# Mutating a minibinder against a Muscinae cystatin domain-containing protein

Target, a cystatin domain-containing protein from Muscinae (possibly one domain of it): MKVWIFLGFCMAMAMASQPPISGGITSVRNLKEAEKELNASLAKLATGDGPRYRLVKIYSATRQVVAGRKSEIVADLVDNNGKTKKCNVTIWSRPWLPDGIEVTFRCDGEQKLTRKHSA

Starting minibinder: QSLPVKYFDELYDAFALSRRIARMLEKKRKGGKVSLKKIERLIKKLDSMKNDTKEKVNQLPPSPAAYNLKKFIKILERQIIEHRKKLKELQ

In silico complex, binder last:
Amino acid sequence: MKVWIFLGFCMAMAMASQPPISGGITSVRNLKEAEKELNASLAKLATGDGPRYRLVKIYSATRQVVAGRKSEIVADLVDNNGKTKKCNVTIWSRPWLPDGIEVTFRCDGEQKLTRKHSA
Amino acid sequence: QSLPVKYFDELYDAFALSRRIARMLEKKRKGGKVSLKKIERLIKKLDSMKNDTKEKVNQLPPSPAAYNLKKFIKILERQIIEHRKKLKELQ
Repeated sequence: MKVWIFLGFCMAMAMASQPPISGGITSVRNLKEAEKELNASLAKLATGDGPRYRLVKIYSATRQVVAGRKSEIVADLVDNNGKTKKCNVTIWSRPWLPDGIEVTFRCDGEQKLTRKHSA
Repeated sequence: QSLPVKYFDELYDAFALSRRIARMLEKKRKGGKVSLKKIERLIKKLDSMKNDTKEKVNQLPPSPAAYNLKKFIKILERQIIEHRKKLKELQ
């Protein structure tokens, strides 16, 4: 499982150009932290109200300090039915609030889904 | 990644610890089995994490991100004060 989450197995699928993502050292570090962040939220949701998704591949990610931290992650996710979907995942983190981590899934062909969990 | 995001990640971990401390304090108040010495140790760890990040944030050039991080640090400082007050009430 852990080895399947690492970006090294999915690098060949990251073909699309993504601002502000490039092939440089900053891009690699940015995706590694985005992977850690997204996997943490997926795990929290799987033990709560769902959804139960597995991360397959991240194509791009941005992270900003605003009224909290806002991360925008484009990734392939697999649901419990084995269906792979391309999703734009927004994680808005205000860890000082109860259930202050808000995760919004915008997956191709599906309605928007928003869930919250604690830090 | 940018320094403001890196420092936010440190505060994220600090807020998670702060919430754990709050849950432990509440459990002890309700008569649960919680070590007061462990709570005290965790509050000291939290304060150290906050101080380390605060020092780094104070070295950032002025920016909206730096301003916001300072606000988050003030929230954390208020939580630490509240934890210490509740710990004292339980001793």

Nothing here is measured in a lab: every structure and every mutation's effect is a computed prediction.

## D9N

D9N leaves predicted binding about the same, so the starting design remains the incumbent. The binder's D9, on helix 1, forms salt bridges with target R63 and R69 but also sits near the like-charged target E33. Neutral asparagine gives up both the attraction and the repulsion, and hydrogen-bonds to target R69. Those changes may roughly cancel. Elsewhere, binder F8 loses touch with target S93, and binder Y12 with target A119.

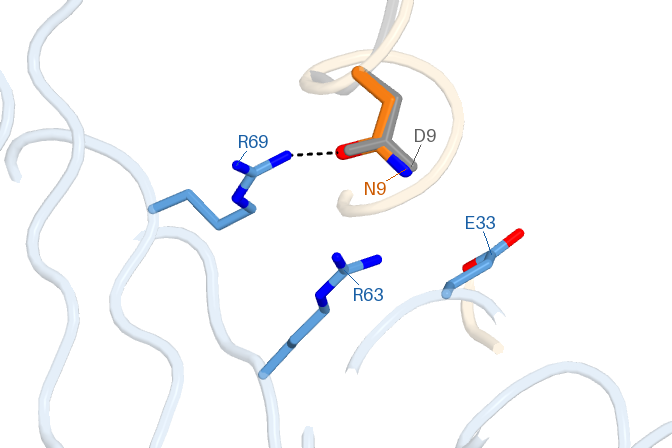
D9N beside target E33, R63 and R69, with the old side chain in gray, the new one in orange and target residues in blue. These views use one predicted model apiece and draw its polar contacts as dashes; a bond that most other predictions lack is treated as absent in the text.

## P4F/Y12Q/R19Y

The P4F/Y12Q/R19Y variant is a much poorer predicted binder. All three sites are on helix 1. In the incumbent, P4 only grazes target V65, Y12 lies against target S93, P95, I101 and A119, and R19 hydrogen-bonds to the backbone of target P95 and L97. Losing the ring or those hydrogen bonds could be costly, but the variant has no reliable pose and the blame can't be divided.

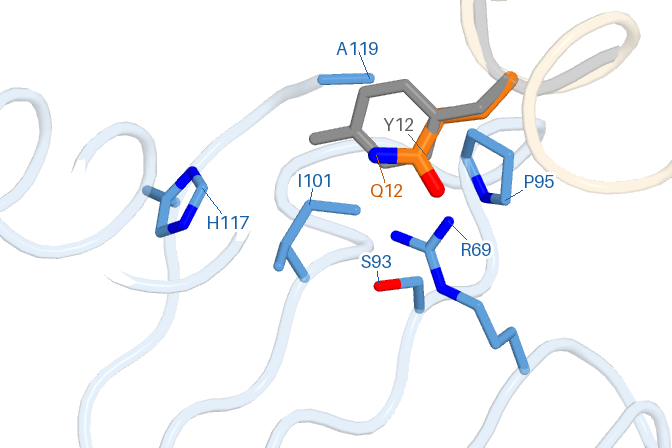
Y12Q with target residues including S93, P95, I101 and A119.

## F8H

F8H is predicted to destabilize the complex severely. The binder's F8, on helix 1, nestles among target V65, G68, R69, S93 and P95. Histidine is also aromatic, but it is smaller and more polar, and its ring nitrogens need hydrogen-bond partners when buried. No trustworthy pose emerges, which suggests that this spot needs a hydrophobic ring.

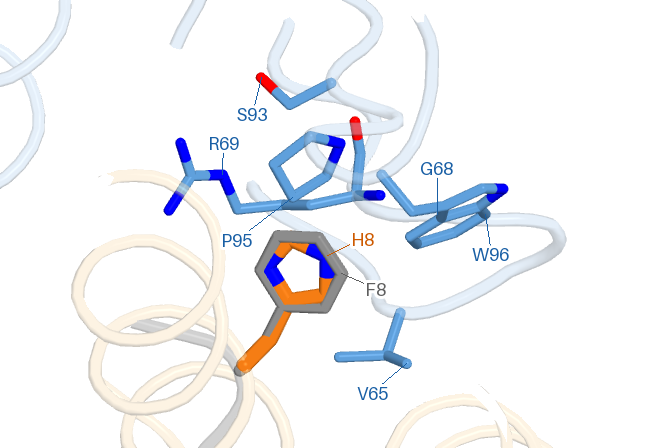
F8H amid target V65, G68, R69, S93 and P95.

## F72Q

With F72Q, the design is expected to be a far stronger binder, and it becomes the incumbent. The phenylalanine on helix 3 rests on target A67, G68 and W96, whereas glutamine keeps only the W96 contact. Binder A65 now reaches target V65. Meanwhile, binder F8, Y12 and R19 lose their contacts with target V65, S93 and the L97 backbone, respectively.

The contacts alone don't explain so large a gain. Perhaps a slim, polar side chain fits better than a rigid ring beside the backbone of the target's V66–G68 loop.

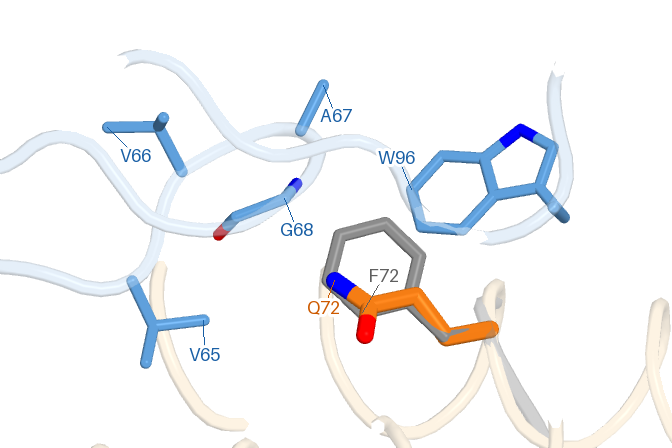
F72Q next to target V66, A67, G68 and W96.

## A65I

A65I makes a poorer predicted binder than the incumbent. Both residues at this helix 3 position touch target V65, but with isoleucine the pose shifts. The binder's P4 and V5 come away from target V65 and R63, and its N68 moves its packing from target V66 to V65. Binder A16 and R19 gain contacts with target A119 and the L97 backbone. The branched side chain may be too bulky here, nudging the binder out of position.

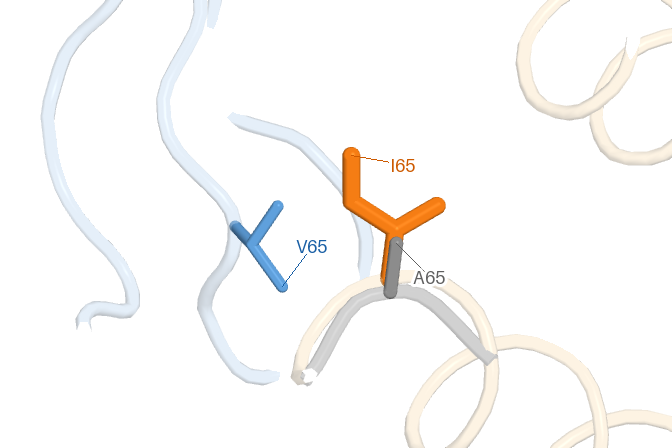
A65I and target V65.

## F15L

F15L is expected to bind far more weakly. The binder's F15, on helix 1, sits against target P95 and W96, and leucine touches the same pair, so the difference isn't one of partners. Aromatic faces stack well on proline and tryptophan rings, and a smaller aliphatic side chain probably can't reproduce that fit.

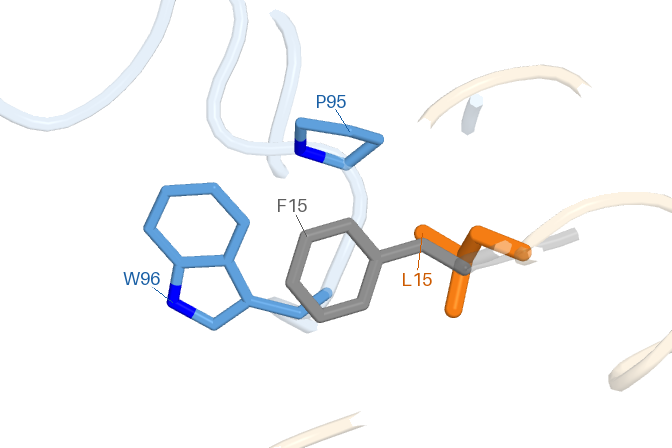
F15L against target P95 and W96.

## Y12E/A65P/I75A

Together, Y12E/A65P/I75A are predicted to destabilize the complex greatly, and no dependable pose results. In the incumbent, binder Y12 contacts target P95, A65 contacts target V65, and I75 contacts target W96. Each mutation has a plausible cost: glutamate brings charge to a nonpolar contact, proline can distort helix 3, and alanine offers the tryptophan little surface. This variant can't tell them apart.

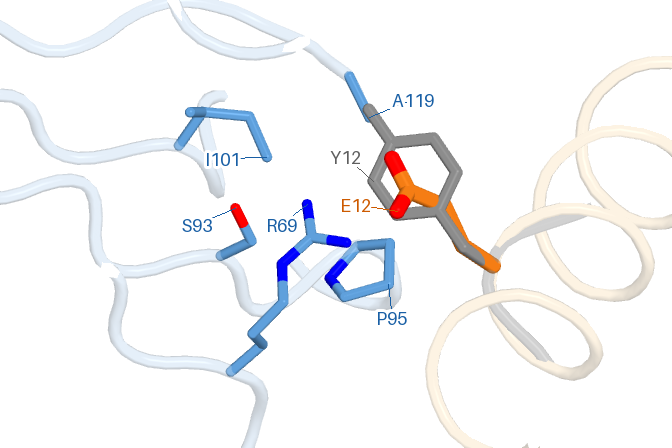
Y12E with target residues including S93, P95, I101 and A119.

## F15K

F15K yields a much poorer predicted binder. Lysine replaces the ring lying on target P95 and W96 with a flexible, charged chain, and the binder can no longer be placed with confidence. Taken with F15L, this suggests that the site wants a flat aromatic surface, which neither aliphatic chain supplies.

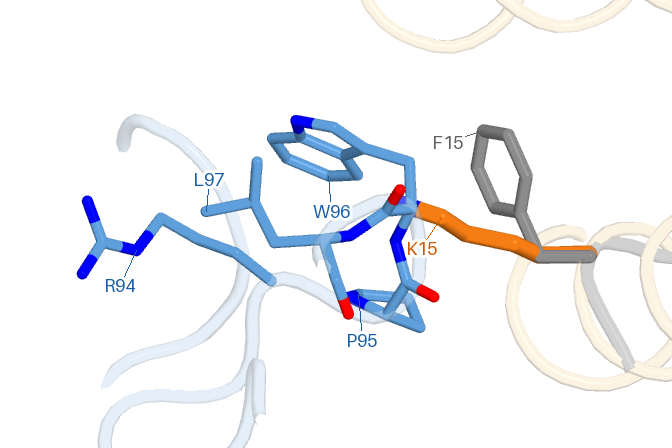
F15K near target R94, P95, W96 and L97.

## F8A/F15D/I75F

The combination F8A/F15D/I75F is expected to be a far weaker binder, with no credible pose. It strips away both the F8 ring that contacts target G68, R69, S93 and P95 and the F15 ring on target P95 and W96. It also enlarges binder I75, another partner of W96. The result fits the earlier sensitivity of positions 8 and 15, and says little about I75F alone.

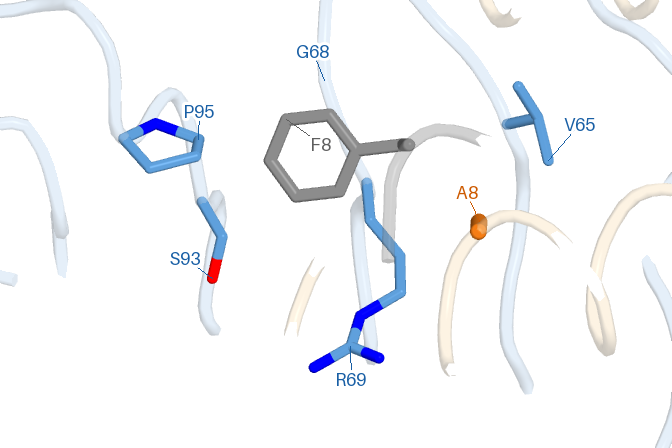
F8A among target V65, G68, R69, S93 and P95.

## Y12F

Y12F is predicted to stabilize the complex and joins F72Q in the incumbent. Tyrosine and phenylalanine both lie against target P95, so the contacts offer no clear explanation. The only chemical difference is the hydroxyl. One reading is that the ring does the useful work, while the hydroxyl pays a price for leaving water without finding a good partner.

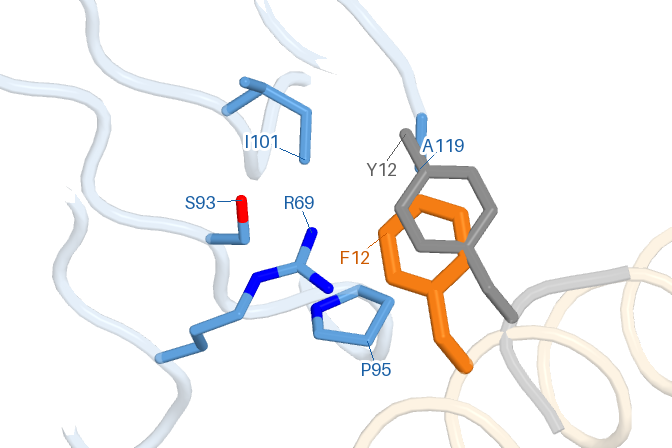
Y12F with target residues including S93, P95, I101 and A119.

## T53I

T53I gives neither a better nor a poorer predicted binder, and the incumbent stands. The position is on helix 2, where neither threonine nor isoleucine makes a lasting contact with the target. Binder Q72 does pick up a hydrogen bond to the backbone of target V66, but with no evident benefit.

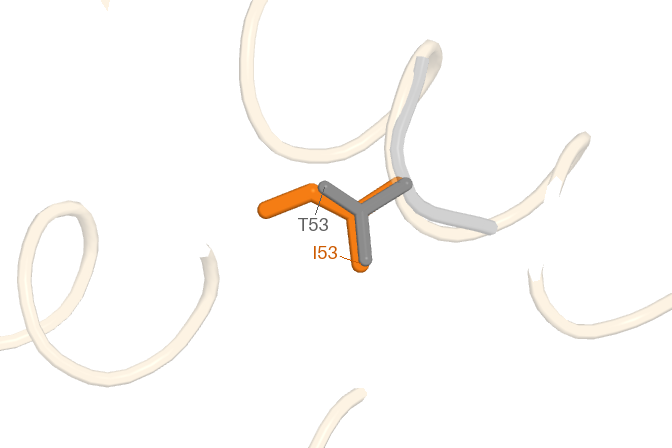
T53I, with no target residue near enough to draw.

## F8W/D9N/L69R

F8W/D9N/L69R produces a much poorer predicted binder, which docks in a different pose. Tryptophan at binder position 8 keeps target G68, R69 and P95 as partners and adds S93. However, N9 makes no stable contact in place of the salt bridges to target R63 and R69, and the arginine on helix 3 loses leucine's hold on target V65.

D9N was neutral in the starting design, so suspicion falls on the larger ring or on the swap of a hydrophobic residue for a charged one. Neither is tested alone.

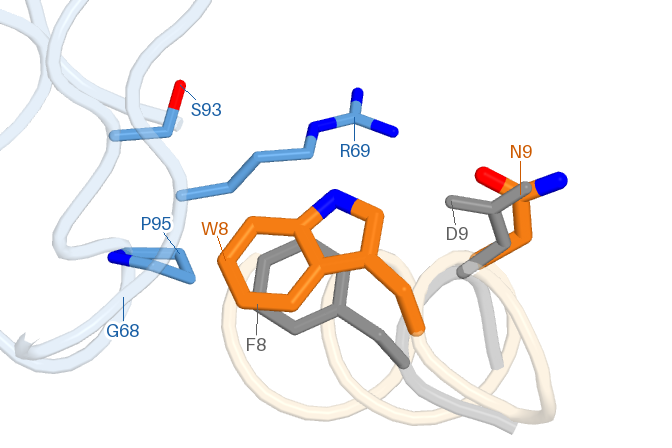
The F8W and D9N mutations, with target G68, R69, S93 and P95.

## Q1L/L69V/Q79F

For Q1L/L69V/Q79F, the prediction is a strongly destabilized complex. Leucine at the binder's N-terminus can't make glutamine's hydrogen bond to target R63, and the shorter valine at position 69 only brushes target V65.

Other changes look favorable. Binder F79 settles on target W96, which Q79 hardly reaches, and binder V5, F12 and P64 gain contacts with target V65, S93 and I21. Binder D9 also escapes target E33. New contacts evidently don't guarantee a better prediction, though the mutation responsible remains unidentified.

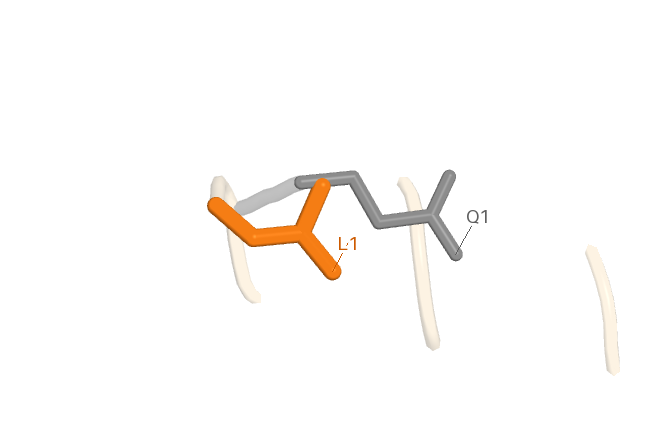
Q1L, with no target residue within drawing range.

## F15W/N68Q/Q79N

The F15W/N68Q/Q79N variant is expected to be a weaker binder. Tryptophan at binder position 15 still contacts target P95 and W96. On helix 3, the longer Q68 touches target V66 and A67 but lacks asparagine's hydrogen bond to the V66 backbone, and N79 loses a marginal contact with target W96.

The drop is milder than with F15L or F15K, consistent with an aromatic preference, although the accompanying mutations blur that comparison.

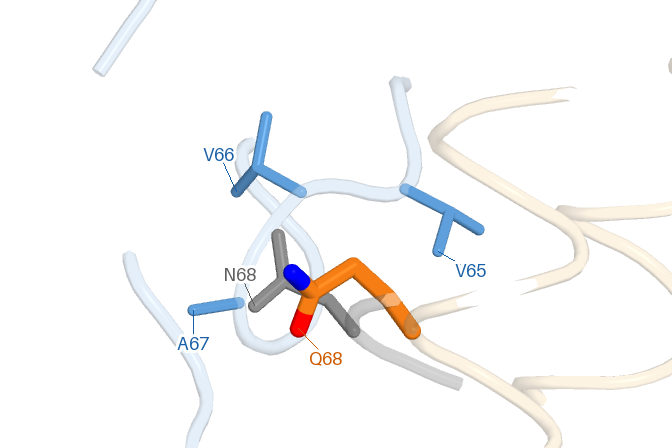
N68Q alongside target V65, V66 and A67.

## N68A

On its own, N68A makes a far poorer predicted binder. The binder's N68 both lies against target V66 and hydrogen-bonds to its backbone. Alanine can't make that bond and only skims target V65 and V66. The target's loop seems to need a side chain that reaches it, though packing and hydrogen bonding are lost together and either could matter.

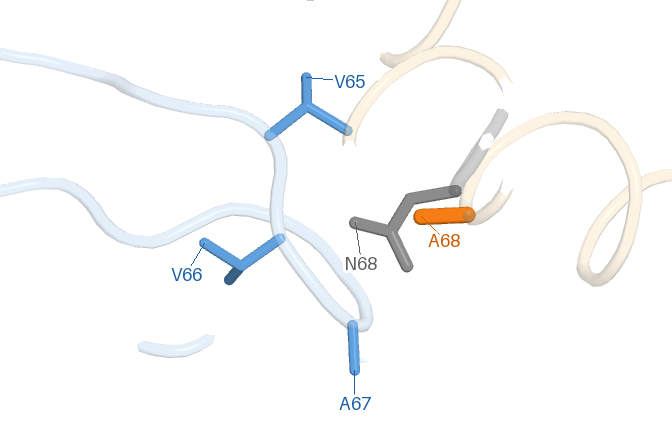
N68A facing target V65, V66 and A67.

## V5D/A16L/P62Q

V5D/A16L/P62Q is a better predicted binder and becomes the incumbent. On helix 1, V5 touches target R63 and Q64. Aspartate stays against R63 and forms salt bridges with both R63 and R69, a natural match for this basic patch. Binder L16 reaches target A119, which A16 doesn't steadily do in the previous incumbent. Loop position 62 has no persistent target contact before or after.

Binder R19 and Q72 gain hydrogen bonds to the backbone of target L97 and V66, respectively, and binder N68 adds target V65. In exchange, binder P4 leaves target V65, R19 leaves target A119, and D9 loses its bridge to target R63. The new charge pairing and leucine contact are plausible contributors, but neither is isolated.

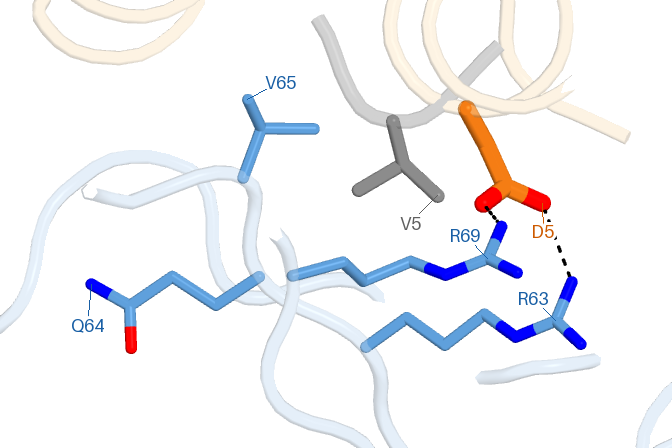
V5D with target R63, Q64, V65 and R69.

## What the predictions favor for this target

The best design overall carries V5D/Y12F/A16L/P62Q/F72Q. It is a far better predicted binder than the starting design, and its interface is modelled with confidence.

Final sequence: QSLPDKYFDELFDAFLLSRRIARMLEKKRKGGKVSLKKIERLIKKLDSMKNDTKEKVNQLPQSPAAYNLKKQIKILERQIIEHRKKLKELQ

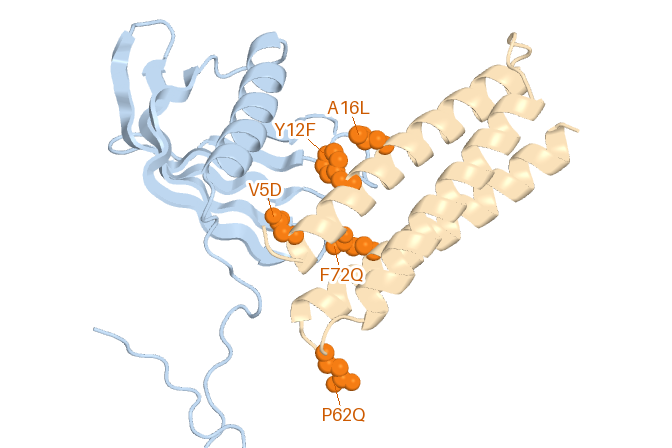
The final complex, with the target in pale blue, the binder in pale orange and side chains that differ from the start as orange spheres.

The predictions favor phenylalanines at binder positions 8, 12 and 15, gathered around target P95, with F15 also meeting target W96. Further along helix 1, R19 hydrogen-bonds to the backbone of target P95 and L97, and L16 covers target A119. Acidic side chains at binder positions 5 and 9 complement target R63 and R69. Support for D5 and L16 comes only from a combined variant, and the charge at 9, near target E33, looks dispensable in the starting design.

On helix 3, the preference is for modestly sized side chains along the target's V65–G68 stretch: small alanine at 65, asparagine at 68 and glutamine at 72. In the final model, Q72 hydrogen-bonds to the backbone of target V66 and G68. The binder's hydrophobic L69 and I75 cover target V65 and W96, though neither is mutated alone.

The changes to avoid, by these predictions, are a polar ring at binder position 8, a nonaromatic residue at 15, added bulk at 65, truncation at 68, and a return to tyrosine at 12 or phenylalanine at 72.